Recognition of a streptococcal DUF5082 protein by a minibinder

Target, a DUF5082 domain-containing protein from Streptococcus, or one domain of it: MGNKSELIQQYNEISAKSNALNAKIAELSEALKNLNNVSTTVDYILKNHENIKNNYNLAGTAYKNETEAEQTTVKIASEKFSKYKEDIAGELNAKILFLGFEAAACRTSMNTLSILIDMAKE

Starting binder, 69 residues: MSRRVIRILKKNFDKLMDIYLKAMEDDEEEEEEEEDDEDEDEEEEEAKKRKRKKKIKKARDKFIREVFN

The site lay along the target's helices and an adjoining loop. Its largely nonpolar middle included L35, V38, V42, V74, F81, Y84 and I88, with K24, E27, E91 and K95 toward one end and E70 and T73 toward the other. The binder laid its first helix along this surface, while the end of its second helix met target T73, A77, K80 and F81. All structures and binding outcomes described here were computed, not measured.

1. M24I replaced a first-helix methionine that rested against target L92. The edit was predicted to be neutral and was not kept. Isoleucine only grazed target L92 and K95, suggesting that close packing here mattered little.

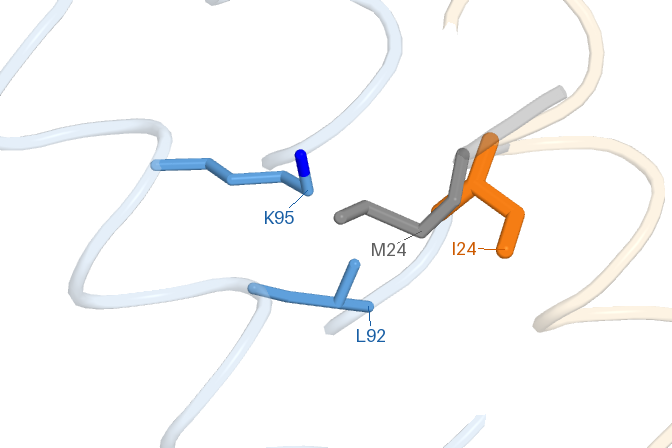
M24I beside target L92 and K95, with the old side chain gray, the new one orange and target residues blue. Here and below, any dashes link polar atoms that lie close in one sampled model; the description keeps to bonds found in a majority of the models.

2. D26E lengthened a first-helix acid that lay just within reach of target K24. Predicted affinity was essentially unchanged, and aspartate stayed. Glutamate formed a salt bridge with K24 but also approached target E27, so attraction and repulsion may have cancelled.

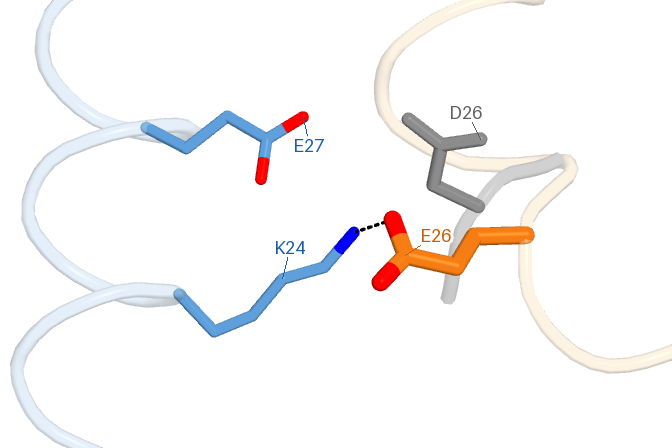
D26E with target K24 and E27.

3. V67W enlarged a second-helix residue that touched target A77 and K80. Predicted binding was weaker. Tryptophan kept both contacts and reached target T73, but binder F68 lost T73 and binder E66 lost its backbone hydrogen bond to target K80. The bulky ring probably displaced its neighbours.

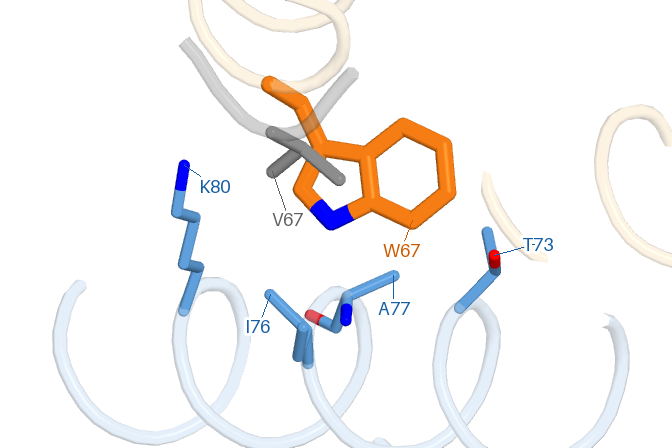
V67W with target T73, I76, A77 and K80.

4. Y20F/V67F altered both helices. Binder Y20 had lain against target I88, E91 and L92, hydrogen bonding to E91, while V67 met target A77 and K80. The modelled interface deteriorated. F20 lacked the hydrogen bond and exchanged target L92 for L35, F67 found no new partner, and binder E66 again lost its bond to target K80. Either the missing hydroxyl or the added bulk could have been responsible.

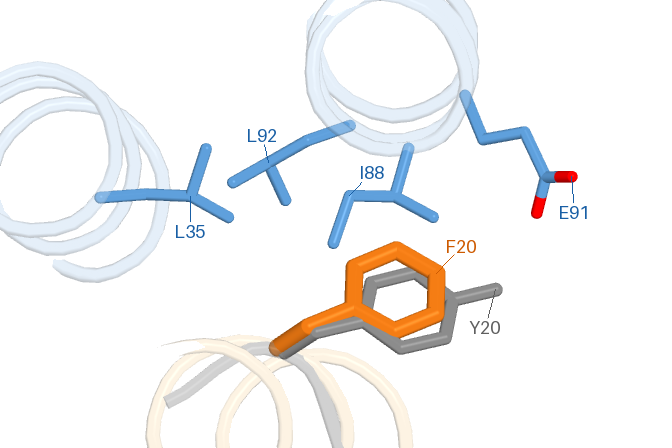
Y20F with target L35, I88, E91 and L92.

5. D27A removed a first-helix carboxylate that formed a salt bridge with target K95. Predicted affinity increased, and this became the working design. Alanine settled against target L28, and its backbone took over from binder A23 in hydrogen bonding to target K24. Binder E28 now paired with K95. The small side chain apparently gained nonpolar contact while a neighbour preserved the charge pairing.

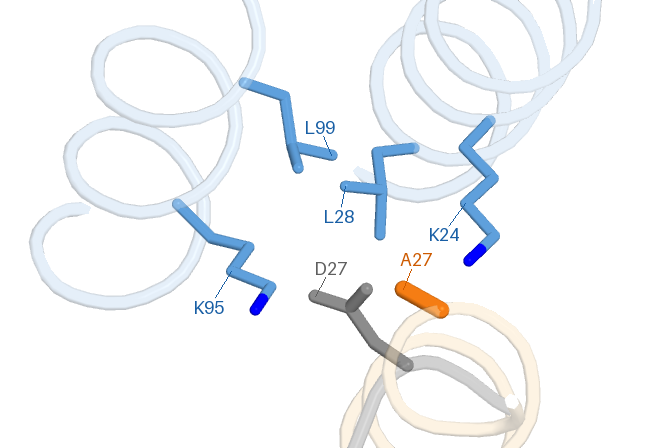
D27A with target K24, L28, K95 and L99.

6. L9F/L16A changed two first-helix leucines. L9 had touched target V42 and F81, and L16 target L35, V38, F81, K85 and I88. The pair was predicted to be beneficial and joined D27A in the working design. F9 retained the old contacts and added target V74, A77 and S78, whereas A16 kept only F81. Binder V5 also gained target Y44. The aromatic ring plausibly filled the nonpolar surface more completely, although neither edit was tested alone.

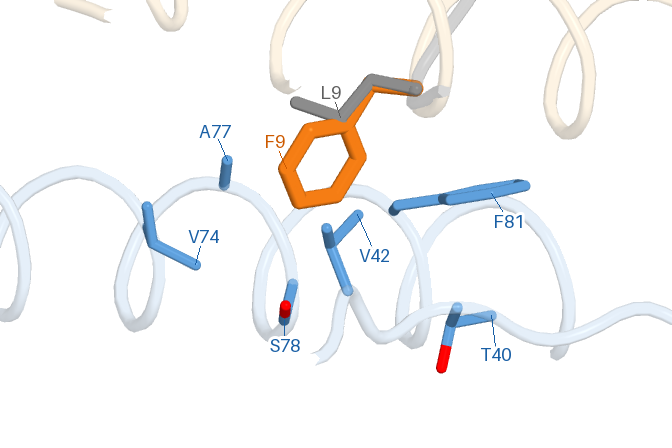
L9F with target T40, V42, V74, A77, S78 and F81.

7. D26F/E35K replaced the binder aspartate near target E27 and a loop glutamate with no lasting target contact. Predicted affinity was lower than for the working design. F26 lay against target K24 and E27, and K35 stayed free. Some contacts formed elsewhere, but binder M1 lost target E70 and binder F68 lost target T73. A nonpolar ring may have been a poor match for its charged neighbours.

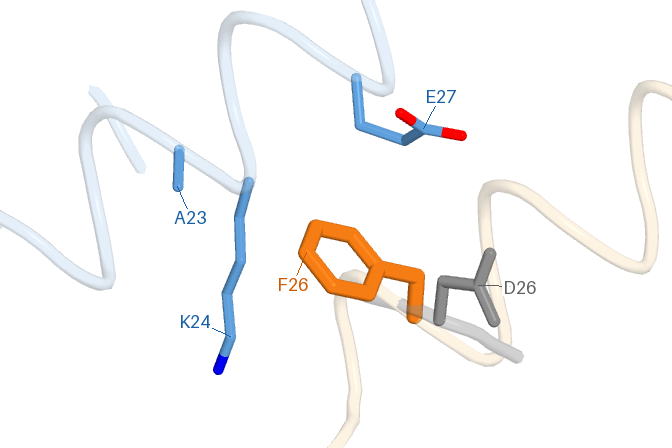
D26F with target A23, K24 and E27.

8. F9V/F13D removed two first-helix rings. F9 had contacted target V42, V74, A77, S78 and F81, and F13 target F81 and Y84. Predicted binding was far weaker. The binder could not be placed reliably, so its new contacts were unknown. Shrinking one hydrophobic side chain and making another charged probably disrupted the core of the interface.

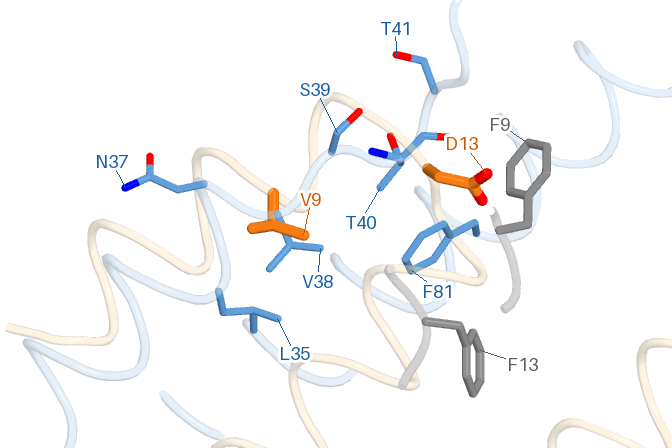
F9V/F13D laid onto the earlier design's pose, with target L35, N37, V38, S39, T40, T41 and F81.

9. D26F/E38D combined replacement of the aspartate near target E27 with shortening of a binder loop residue that had no steady partner. Predicted affinity decreased. F26 again met target K24 and E27, D38 remained unengaged, and binder E28 lost its salt bridge to target K95. As the edit shared with design 7, D26F was the likelier cause, though it was never isolated.

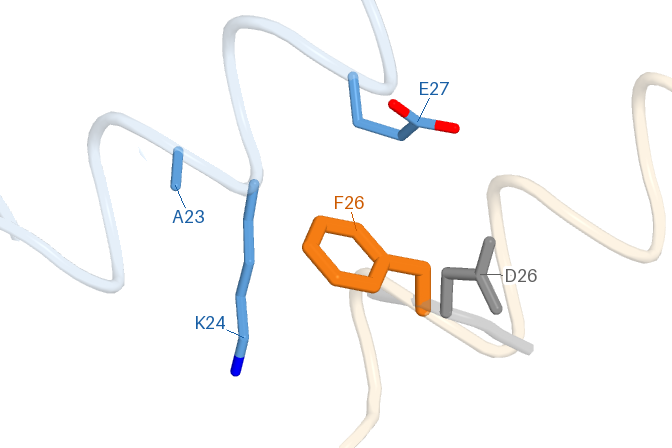
D26F beside target A23, K24 and E27.

10. E44L made a second-helix position nonpolar where glutamate had no persistent contact with the target. The edit was predicted to be neutral and was not retained. Leucine likewise found no partner, which probably explained the indifference.

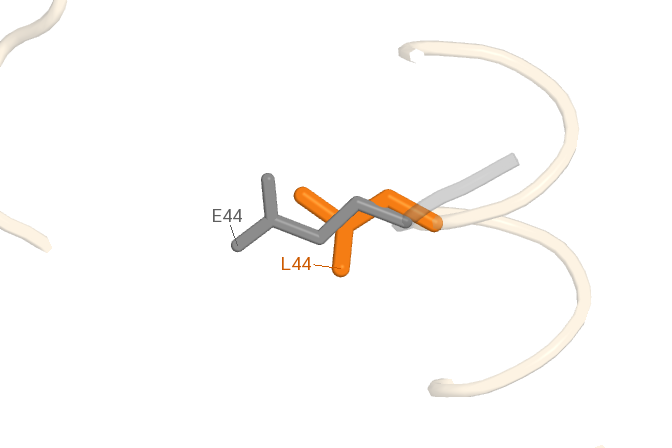
E44L, with no target residue near enough to be drawn.

11. M1Y changed the binder's first residue, which lay against target E70, T73 and V74. The edit was predicted to be deleterious. Tyrosine kept E70 and T73 and hydrogen bonded to the latter, but lost V74. The flexible methionine's nonpolar contact may have been worth more than a hydrogen bond competing with water.

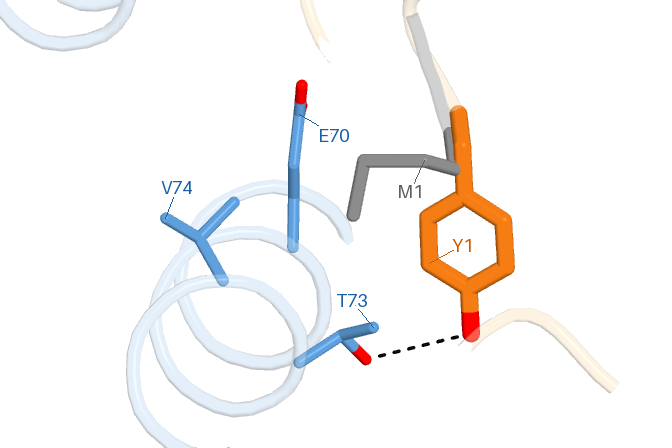
M1Y with target E70, T73 and V74.

12. Y20R/F63W replaced the binder tyrosine on target I88, E91 and L92 and a second-helix phenylalanine on target K80 and F81. The modelled interface deteriorated. R20 formed a salt bridge with E91 but lost L92, while W63 kept the same partners. Binder A27 also lost target K24 and L28. Charge pairing perhaps failed to replace aromatic packing, although the larger ring at position 63 could have contributed.

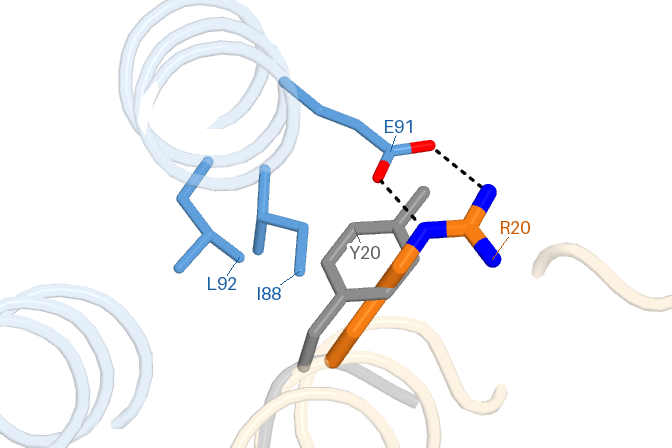
Y20R with target I88, E91 and L92.

13. I19R/A27E put two charges into the first helix. I19 had touched target A31, N34 and L35, while A27 touched target L28 and bonded through its backbone to target K24. Predicted affinity was far lower. R19 kept only N34. Binder E27 gave up L28 and the backbone bond, and paired with target K95 in place of binder E28. Both edits sacrificed nonpolar packing for no net gain in salt bridges, a likely reason for the decline.

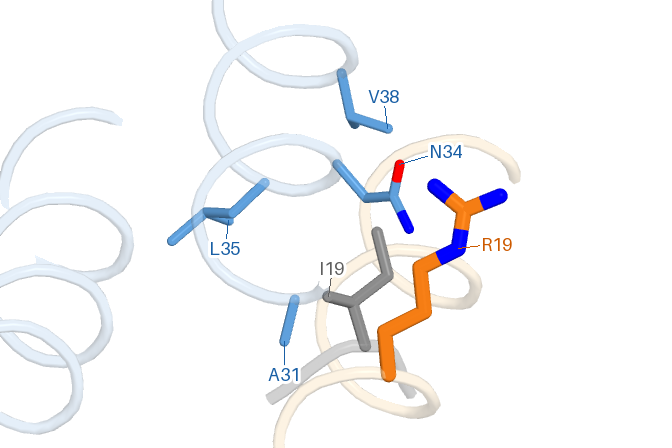
I19R with target A31, N34, L35 and V38.

14. K15L removed the charge from a first-helix residue lying against target V38. Predicted binding was about the same, and lysine stayed. Leucine also touched V38, suggesting that the hydrocarbon part of lysine already sufficed.

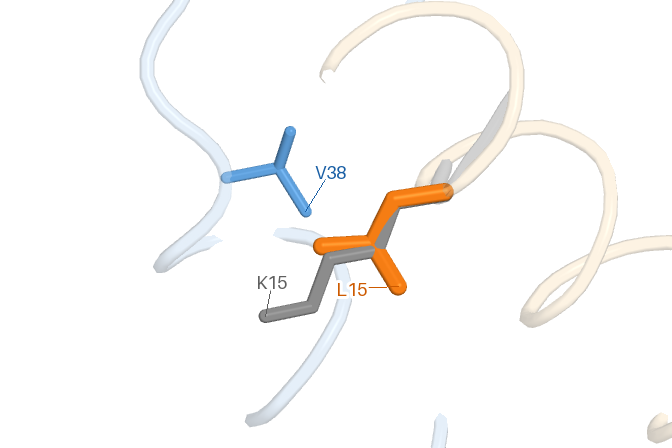
K15L with target V38.

15. D39E lengthened a second-helix acid that had no stable target contact. Predicted affinity was essentially unaltered, and the edit was set aside. Glutamate preserved the charge and also stayed clear of the target, presumably leaving recognition undisturbed.

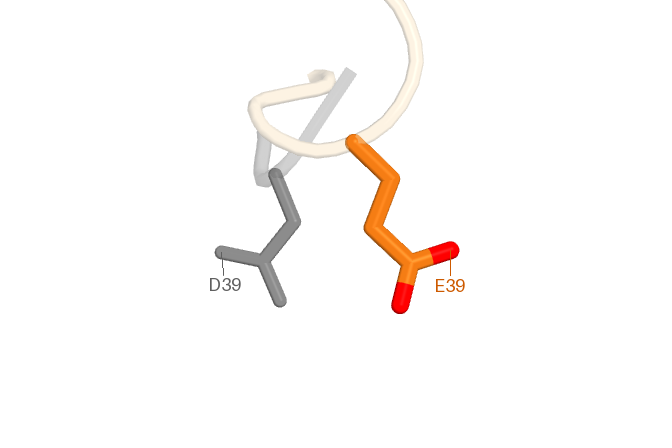
D39E, with no target residue close enough to show.

16. R3E reversed a first-helix charge that had no regular partner on the target. The edit was predicted to be neutral and was not carried forward. Glutamate gained no contact either, so the sign of this charge seemed unimportant.

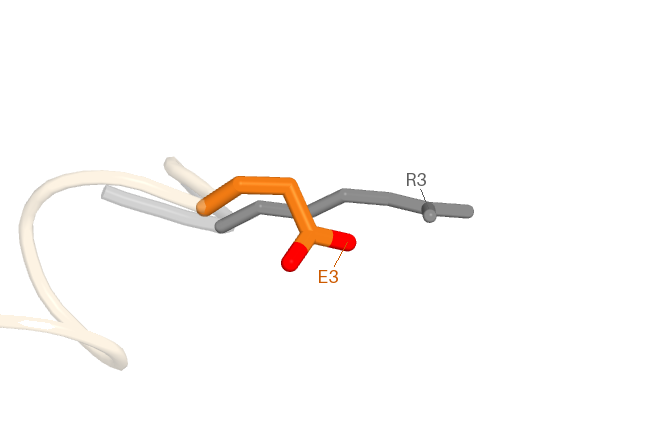
R3E, with no target residue within drawing range.

The best design overall was design 6, carrying L9F/L16A/D27A. Its interface was modelled with confidence, and its predicted binding was far stronger than that of the starting binder.

Final binder: MSRRVIRIFKKNFDKAMDIYLKAMEDAEEEEEEEEDDEDEDEEEEEAKKRKRKKKIKKARDKFIREVFN

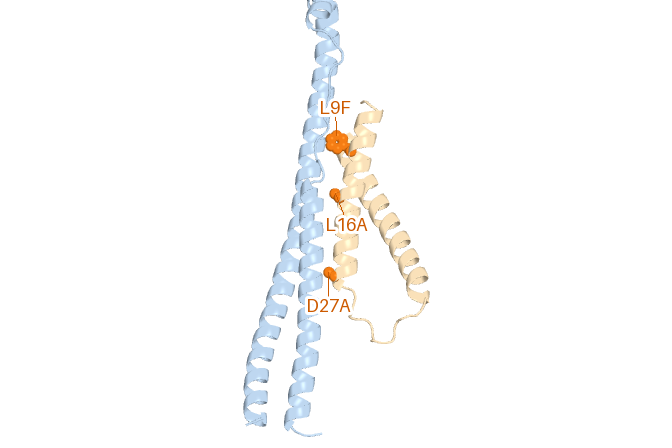
The final complex, with the target pale blue, the binder pale orange and side chains that differ from the start as orange spheres.

Against this target, the predictions favored a hydrophobic helical face centred on target F81. Binder F9 and F13 supplied its aromatic core, with alanine accommodated at 16. They also favored a nonpolar side chain at binder 19 against target A31 and L35, tyrosine at 20 for both packing and a hydrogen bond to target E91, and alanine at 27 against target L28, leaving binder E28 to pair with target K95. At the other end, binder M1, F63 and V67 were best left as they were.

The predictions disfavored charges at binder 13, 19, 20 and 27, a small side chain at 9, phenylalanine at 26, and bulkier aromatics at 1, 63 and 67, although much of this evidence came from paired edits. Single edits away from the interface made little difference, and a new polar bond did not appear to repay the loss of nonpolar packing.